Side-chain replacements in a minibinder against a Myxococcus Mov34/MPN/PAD-1 family protein

The target is a Mov34/MPN/PAD-1 family protein from Myxococcus.

Target sequence: MKVDTQPLVLMHEFRQVAAYQHEAGGIMMGRHLLACDDAVIDEVTCPLPGDQRGRLTFYRDAKRHQAVIDARWARSHGTCLYLGEWHTHPEPWPTPSRVDTHDWLRRLNEVSFDGESLFFLIVGTQGVKAWEGLRHSRRIVPLPRWQPPAHAYP

Starting binder sequence: QRLTKDNSPTEQLKNLIEALADYKKFLKEVKSPDYKASPRFKKILISQAESIIEALEEAIRRR

Modelled complex:
Amino acid sequence: MKVDTQPLVLMHEFRQVAAYQHEAGGIMMGRHLLACDDAVIDEVTCPLPGDQRGRLTFYRDAKRHQAVIDARWARSHGTCLYLGEWHTHPEPWPTPSRVDTHDWLRRLNEVSFDGESLFFLIVGTQGVKAWEGLRHSRRIVPLPRWQPPAHAYP
Amino acid sequence: QRLTKDNSPTEQLKNLIEALADYKKFLKEVKSPDYKASPRFKKILISQAESIIEALEEAIRRR
Repeated sequence: MKVDTQPLVLMHEFRQVAAYQHEAGGIMMGRHLLACDDAVIDEVTCPLPGDQRGRLTFYRDAKRHQAVIDARWARSHGTCLYLGEWHTHPEPWPTPSRVDTHDWLRRLNEVSFDGESLFFLIVGTQGVKAWEGLRHSRRIVPLPRWQPPAHAYP
Repeated sequence: QRLTKDNSPTEQLKNLIEALADYKKFLKEVKSPDYKASPRFKKILISQAESIIEALEEAIRRR
């Protein structure tokens, strides 16, 4: 899984570096690579009206984010795909909570998506961590060797 | 691709129209001097919002 510079810079700007900042998040969009079963994330959504945000909580509203997917899908003539979701944590090197993993398993079960996997990012104050959700086994697998592009994440 | 189960053509159009209104409102808010973000972050948000608005308008026109 690869993340382009622009979505990474956008997610980086939402980091919870101050105590007043609420959790942010959204969906990840992009495309599958034809030569391998890998993905490129080239766009993310940001918090939208209807999303519920707190210091330690982010609940994505499906309607607004779905409208963005529909618009990008139509404009790309069907090449733009939902690939997963991102959110922020206030700690430097993030780990998923029980709520996070439960929500990710619900996405694997409830969302209609293409391919074998969804991807999940947690953006901490000093690093970004990635997980893969497997369609058939319904398992959440960490991607411990995955790193964002170095020039896009200081 | 569907984040929810119920996504009829009528519901899809309603969601596009509501999202467009929300993004236009958000764009006004980000451009306001009272919006608390760095100039760099504002530029990124404005650019994204304008791109999404264009895509939403096009999707609505195609319906």

Every structure and binding outcome here is a computed prediction, and none has been measured.

The starting binder serves as the first working design, against which a mutant is judged. F41K replaces a phenylalanine in the binder's second helix that rests on target Glu13 and Phe14. In short, binding is likely worse. Lysine still lies against both residues and hydrogen bonds to the Glu13 backbone, but here this may not repay the loss of an aromatic ring.

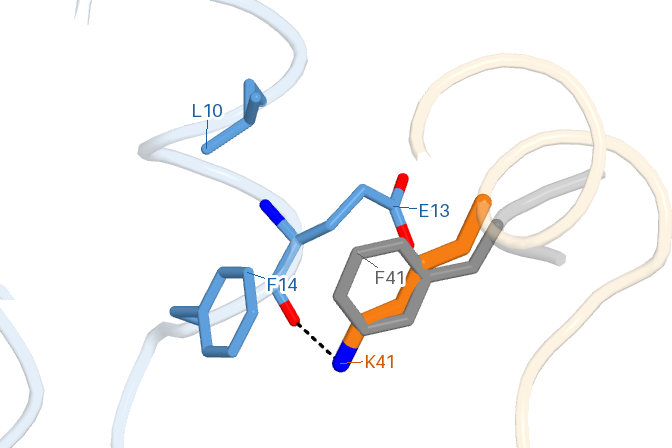
F41K near target Leu10, Glu13 and Phe14, with the old side chain gray, the new one orange and target residues blue. Throughout, dashed lines are the polar contacts of just the one model drawn; only those that persist from model to model count as bonds in the text.

E11Q+E18G+Y23F+E54K alters both binder helices. Glu11 grazes target Lys63, Glu18 and Glu54 form salt bridges with target Arg64 and Arg75, and Tyr23 lies on target Leu48 and Val68. With these replacements, the target is predicted to be held far more weakly. No reliable bound arrangement emerges. Removing three acidic groups that face basic residues is a plausible cause, although glycine may also loosen the first helix.

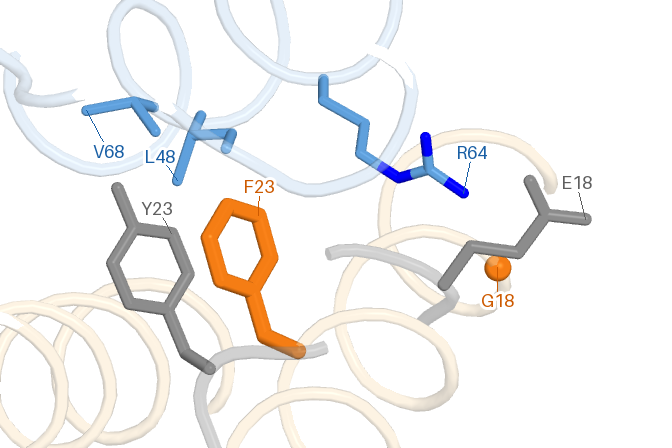
Y23F and E18G with target Leu48, Arg64 and Val68.

I44L+Q48N changes neighboring turns of the second helix, where Ile44 touches target Leu10 and Gln48 hydrogen bonds to the backbone of target Val44. The pair probably leaves the binder gripping more tightly. Leu44 reaches target Val9, Leu10 and Glu13, while the shorter Asn48 keeps the hydrogen bond and also meets Leu10. A closer fit to this largely nonpolar patch may explain the gain, though neither replacement can be credited alone. The mutant becomes the working design.

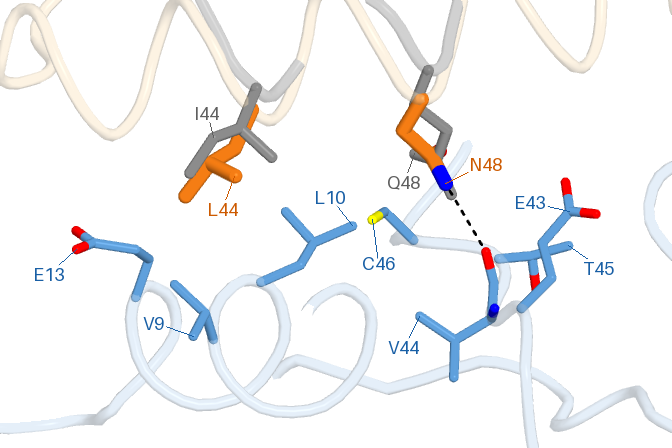
Q48N and I44L with target Val9, Leu10, Glu13 and Val44.

Q1N shortens the first residue of the binder's N-terminal loop. Gln1 touches target Leu81 and hydrogen bonds to target Gln66 and the backbones of Cys80 and Tyr82. If the binder takes on Q1N, its engagement will likely be preserved. Asparagine gives up Cys80 but gains target Ile69 and a backbone bond to Ser112, apparently an even trade. Gln1 stays.

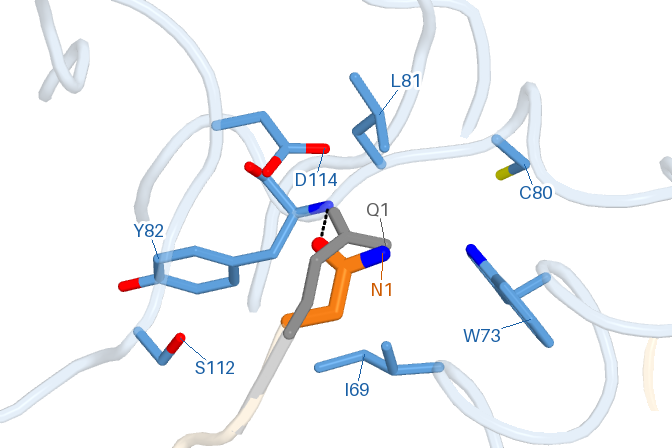
Q1N with target Ile69, Cys80, Leu81, Tyr82 and Ser112.

T4V exchanges a hydroxyl for a methyl group in the same loop, where Thr4 only brushes target Ala62 and Gln66. Should the binder carry T4V, its affinity is expected to rise. Valine settles against target Ala62, Lys63 and Gln66, whose carbon atoms presumably suit a nonpolar neighbor. Binder Glu11 also gains a salt bridge to Lys63, although binder residues 2 and 3 lose some contacts. T4V joins the working design.

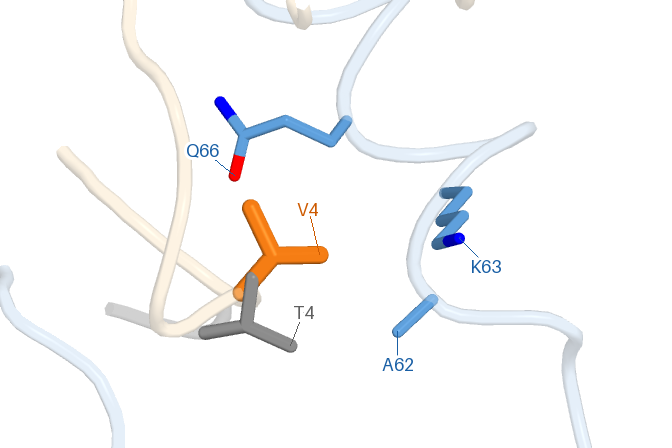
T4V with target Ala62, Lys63 and Gln66.

R2L+L3V+I52Y+A59P spans the loop and second helix. Arg2 bonds to target Ser112, backbone to backbone, and Leu3 nestles among target His65, Ile69, Tyr82 and Val111 while bonding to Gln66. Ile52 and Ala59 rest on target Val68 and Ala71, respectively. The verdict is likely much worse binding. Val3 retains only Val111, the Ser112 bond disappears, and Pro59 makes no lasting contact. Tyr52 finds many new partners, including target Glu43, but these seem unable to offset a dislodged loop and a proline within a helix.

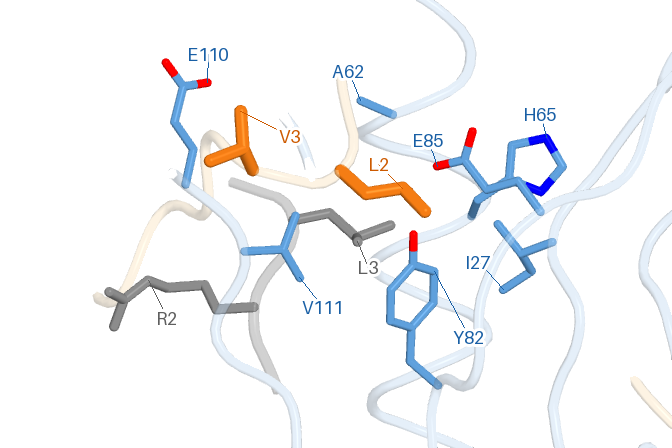
L3V and R2L with target His65, Tyr82 and Val111.

Y23I+R62Q removes the binder's ring over target Leu48 and Val68, along with an arginine that hydrogen bonds to the backbone of target Ala74. Should it be adopted, the modelled hold on the target will weaken. Ile23 reaches only Leu48, Gln62 has no stable partner, and binder Val4 loses its packing. Both new side chains may simply be too short.

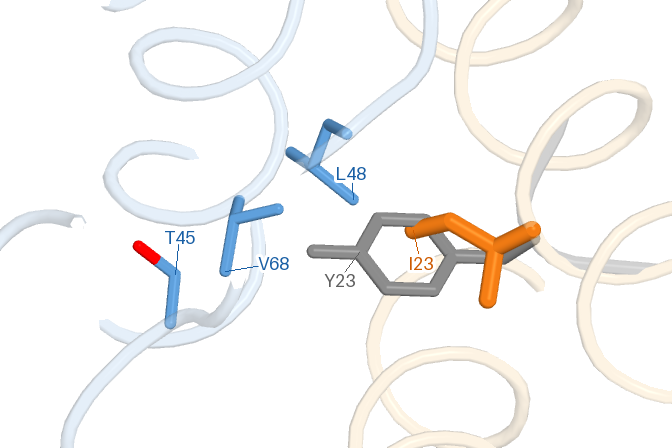
Y23I with target Thr45, Leu48 and Val68.

F41N+S51D replaces the binder's ring on target Glu13 and Phe14 and a serine that hydrogen bonds to target Arg72. This mutant probably binds far less tightly. Asn41 bonds to Glu13 but leaves Phe14, and binder Arg40 loses its salt bridge to Glu13. Asp51 fails to engage Arg72 despite its complementary charge, a reminder that charge pairing also requires suitable geometry.

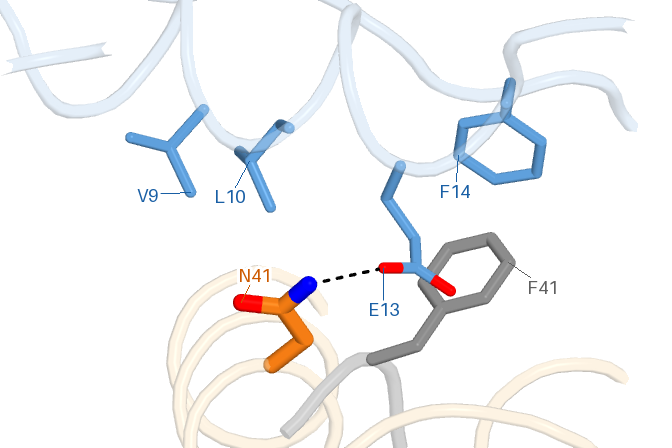
F41N with target Val9, Leu10, Glu13 and Phe14.

R40E reverses the charge of the second-helix residue that pairs with target Glu13. With this replacement, engagement will likely be impaired. Glu40 makes no persistent contact, as would be expected when an attraction gives way to repulsion between two carboxylates.

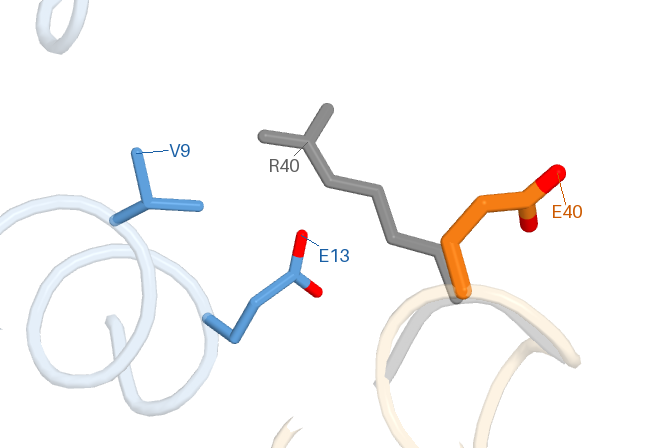
R40E with target Val9 and Glu13.

Q1N now returns in a binder containing Val4, with Gln1 still touching target Gln66, Cys80, Leu81 and Tyr82. In this setting, predicted affinity falls. Asn1 makes the same trade as before, but binder Asn7 and Asn15 lose contact with target Gln66 and Lys63, while residues 2 and 3 gain contacts. The loop may sit differently beside Val4, so an earlier neutral result need not carry over.

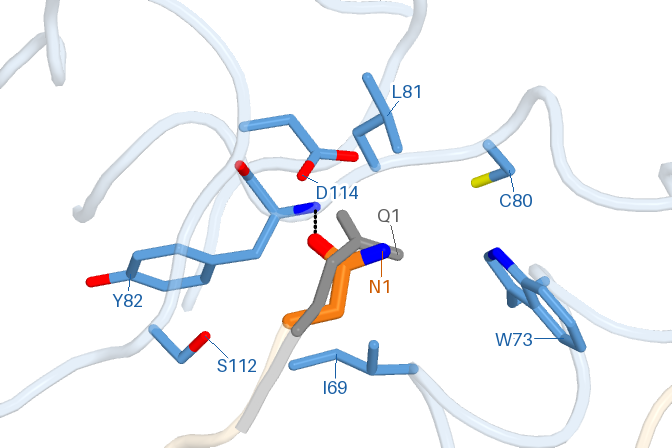
Q1N with target Ile69, Cys80, Leu81, Tyr82 and Ser112.

Q1N+R40E+F41K+R62A replaces Gln1 beside target Leu81, Arg40 and Phe41 at target Glu13 and Phe14, and Arg62 at target Ala74. Put briefly, binding is likely far worse. Asn1 remains well connected, but Glu40 and Ala62 lack steady partners, Lys41 merely skims Glu13, and binder Asn48 loses its bond to target Val44. The second helix seems to lose support at both ends.

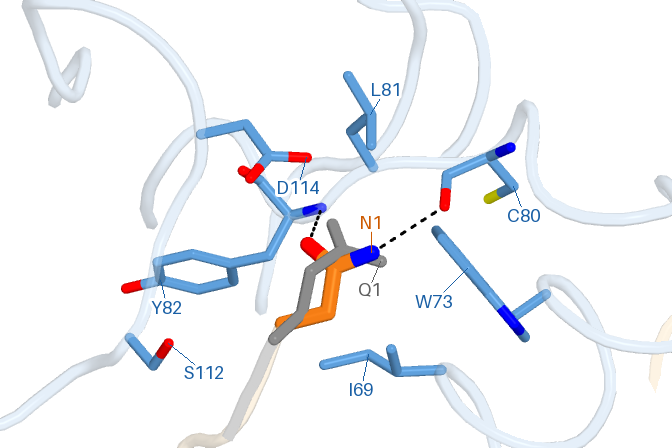
Q1N with target Ile69, Trp73, Cys80, Leu81, Tyr82 and Ser112.

R40Q+L44M changes the arginine paired with target Glu13 and the leucine lying on target Val9 and Glu13. If it is adopted, the target is expected to be held more weakly. Met44 covers Val9, Leu10 and Glu13, whereas Gln40 finds no regular partner. The missing salt bridge is the likelier cause, though it is not tested separately.

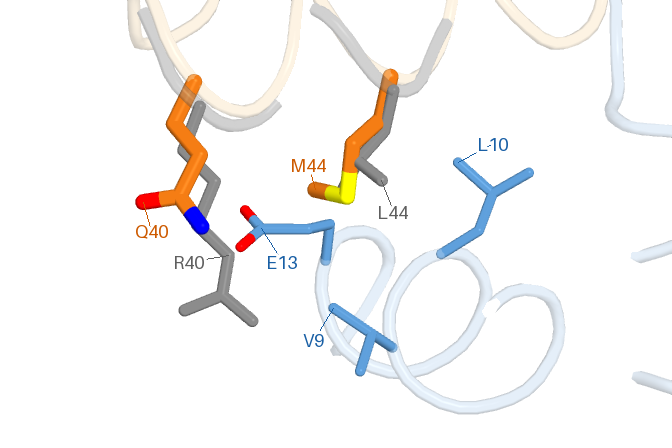
L44M and R40Q with target Val9, Leu10 and Glu13.

A19L+R40N enlarges a first-helix alanine that scarcely meets target Arg64 and Ala67, and again replaces the arginine paired with target Glu13. The combination probably leaves binding much looser. Leu19 presses on Arg64 and Ala67, and Asn40 hydrogen bonds to Glu13. However, binder Asn7, Asn15 and Glu18 lose their contacts with target Gln66, Lys63 and Arg64. The added bulk may displace the first helix, and a neutral hydrogen bond may be a poor substitute for a salt bridge.

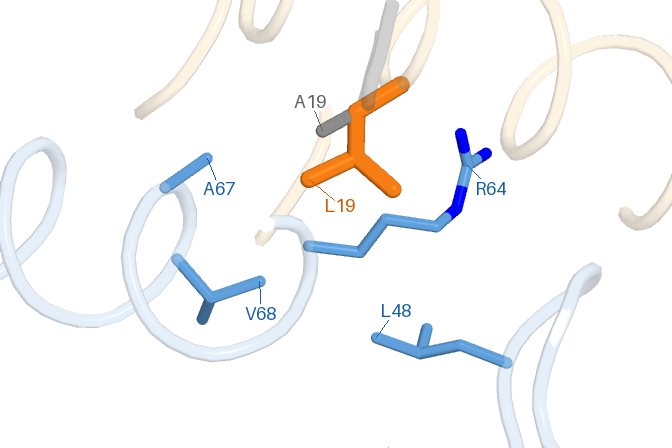
A19L with target Leu48, Arg64, Ala67 and Val68.

R2G removes the side chain from the loop residue whose backbone bonds to that of target Ser112. If the binder takes on R2G, its engagement will likely be about the same. Glycine keeps the bond, suggesting that the main chain does the work here. The working design is unchanged.

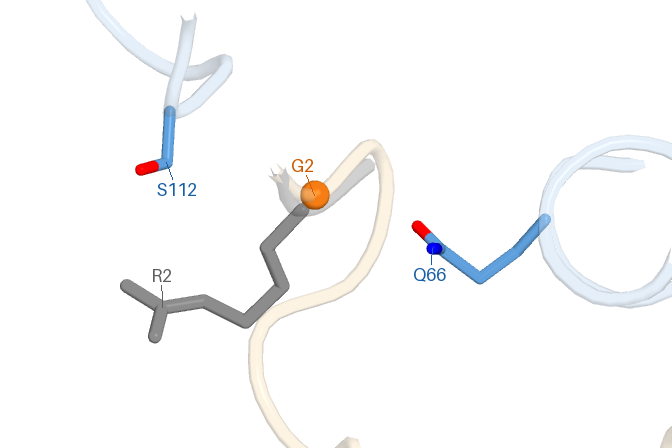
R2G with target Gln66 and Ser112.

E18A+F41L trims the glutamate paired with target Arg64 and the phenylalanine on target Glu13 and Phe14. Should the binder carry both, its computed affinity will fall sharply. Ala18 hardly reaches Arg64, and Leu41 misses Phe14. Binder Glu11, Leu44 and Asn48 also lose contacts, so weakening both helices together may unsettle the wider interface.

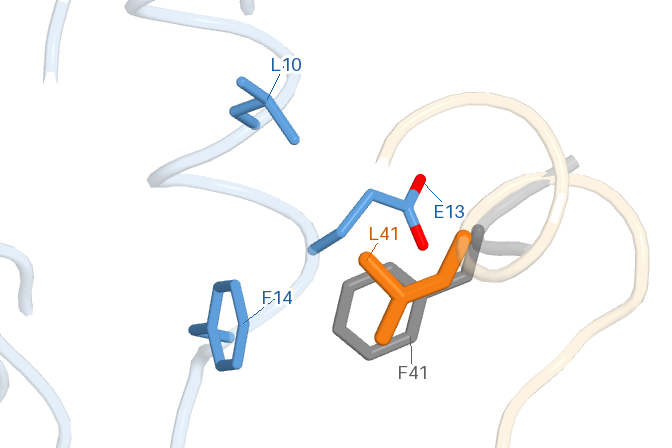
F41L with target Leu10, Glu13 and Phe14.

Q1M+R2K+L3Y+L56F rebuilds the loop tip, which hydrogen bonds to target Gln66, Cys80, Tyr82 and Ser112 and seats Leu3 among His65, Ile69, Tyr82 and Val111. It also enlarges Leu56, which lies on target Ala67 and Ala71. The upshot is likely worse binding. Met1 keeps only its contact with target Leu81, while Lys2 preserves the Ser112 bond. Tyr3 trades His65 and Val111 for target Ile27, Ala62 and Glu85, and Phe56 adds target Val68. The hydrogen bonds lost at position 1 may outweigh the new contacts.

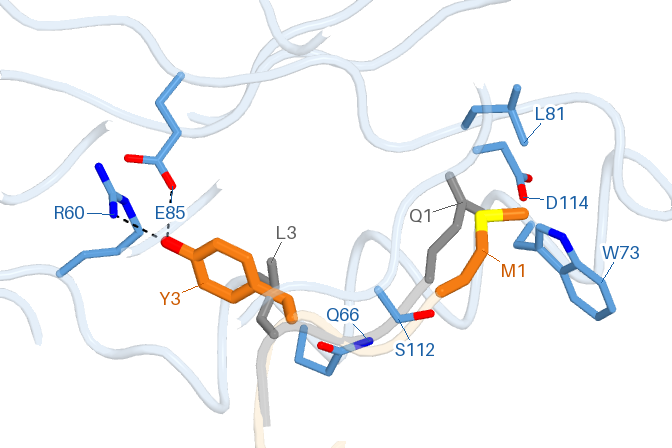
L3Y and Q1M with target Gln66, Leu81, Glu85 and Ser112.

E11S+R40Q+F41M+E54L removes the binder's salt bridges from Glu11, Arg40 and Glu54 to target Lys63, Glu13 and Arg75, respectively, along with the ring on target Glu13 and Phe14. With these adopted, the predicted hold is far weaker. Met41 maintains the packing, but Ser11, Gln40 and Leu54 make glancing contact at most, which points to the lost charge pairs.

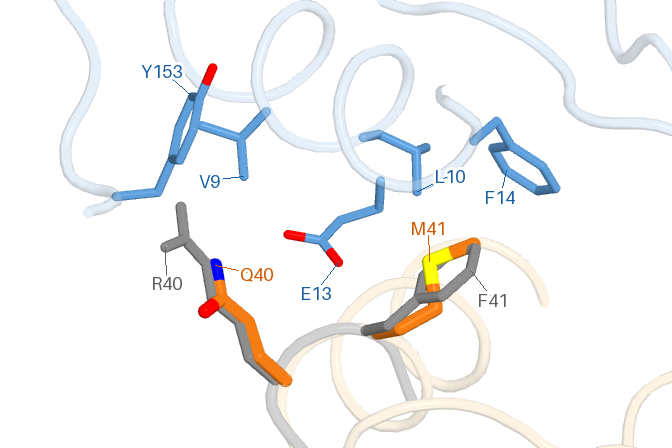
F41M and R40Q with target Val9, Glu13 and Phe14.

E18D shortens the first-helix glutamate paired with target Arg64 while keeping its charge. It probably leaves the binder attached less tightly. Aspartate only grazes Arg64, apparently lacking the reach for a salt bridge, and binder Val4 and Asn7 also lose some packing.

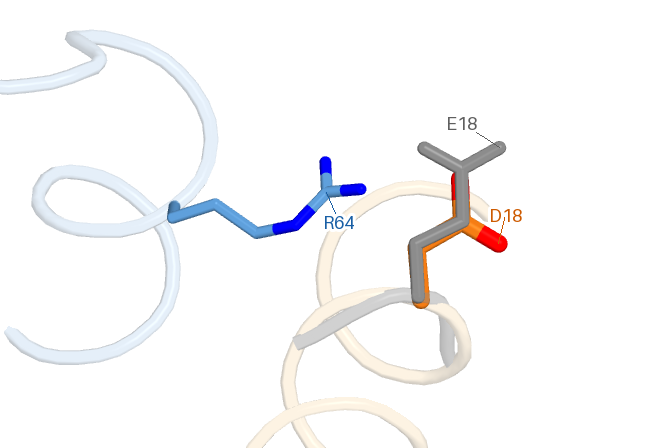
E18D with target Arg64.

R2G+L16M+Y35F+F41K combines two earlier replacements with two new ones. Arg2 bonds to the backbone of target Ser112, Leu16 touches target Ala67, Tyr35 lies in a loop without steady target contact, and Phe41 rests on target Glu13 and Phe14. If the binder takes on all four, its engagement will likely be enhanced. Gly2 keeps its bond, Met16 extends across target Ala67, Asp70 and Ala71, Phe35 stays clear of the target, and Lys41 behaves as in the single mutant. Binder Ala19 and Tyr23 gain packing on target Arg64, and Phe26 on target Leu48, while Glu18 and Asp22 lose contacts with Arg64. Because R2G alone is neutral and F41K alone unfavorable, a first helix reseated around Met16 is a plausible explanation, but no mutant isolates it. All four are carried forward.

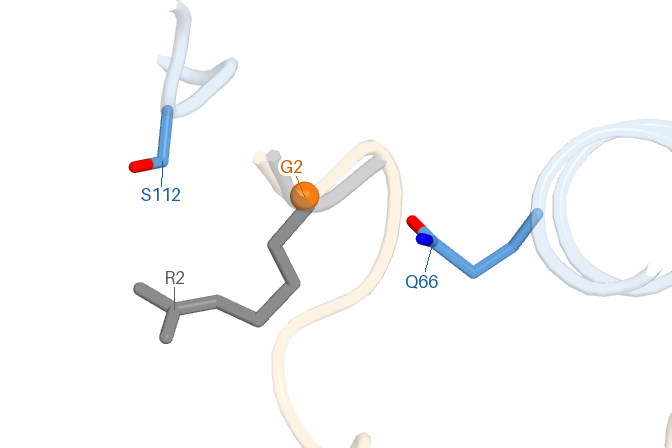
R2G with target Gln66 and Ser112.

This working design is the best overall. It carries R2G+T4V+L16M+Y35F+F41K+I44L+Q48N and is predicted to bind far better than the starting binder, with a confidently modelled interface.

Final binder sequence: QGLVKDNSPTEQLKNMIEALADYKKFLKEVKSPDFKASPRKKKLLISNAESIIEALEEAIRRR

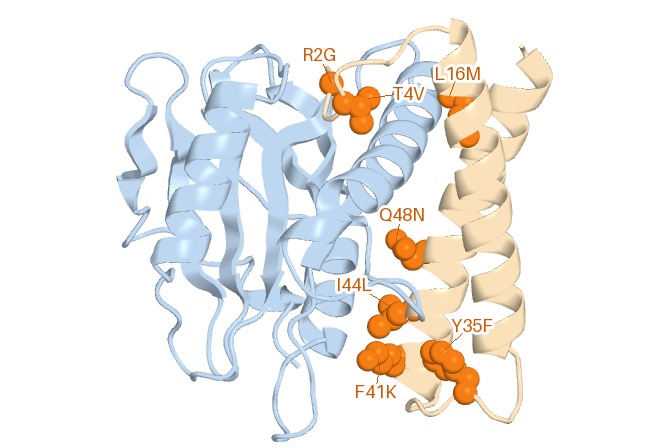
The final complex, with the target pale blue, the binder pale orange and side chains that differ from the start shown as orange spheres.

The predictions favor a binder that follows the target helix from Ala62 to Arg75 and is anchored on either side. In the N-terminal loop, they favor glutamine at binder position 1 for hydrogen bonding, leucine at 3 beside target Ile69, Tyr82 and Val111, and valine at 4. Position 2 appears to need only its backbone. Along the helices, nonpolar side chains at binder positions 16, 52 and 56 and alanines at 55 and 59 cover target Ala67, Val68 and Ala71, while Tyr23 spans target Leu48 and Val68. At the target's Val9-to-Phe14 patch, the preferred binder has Leu44, Leu45 and Asn48, with a side chain at 41 that reaches Phe14.

The predictions also favor complementary charges with enough reach: arginine at binder position 40 for target Glu13, and glutamates at 11, 54 and 58 for target Lys63 and Arg75. Glutamate is preferred to aspartate at binder position 18, although the best design does without its salt bridge. The changes to avoid are neutralizing or reversing these charges, stripping the loop of its hydrogen bonds and, less certainly because they are tested only in combination, placing bulk at binder position 19 or proline in the second helix.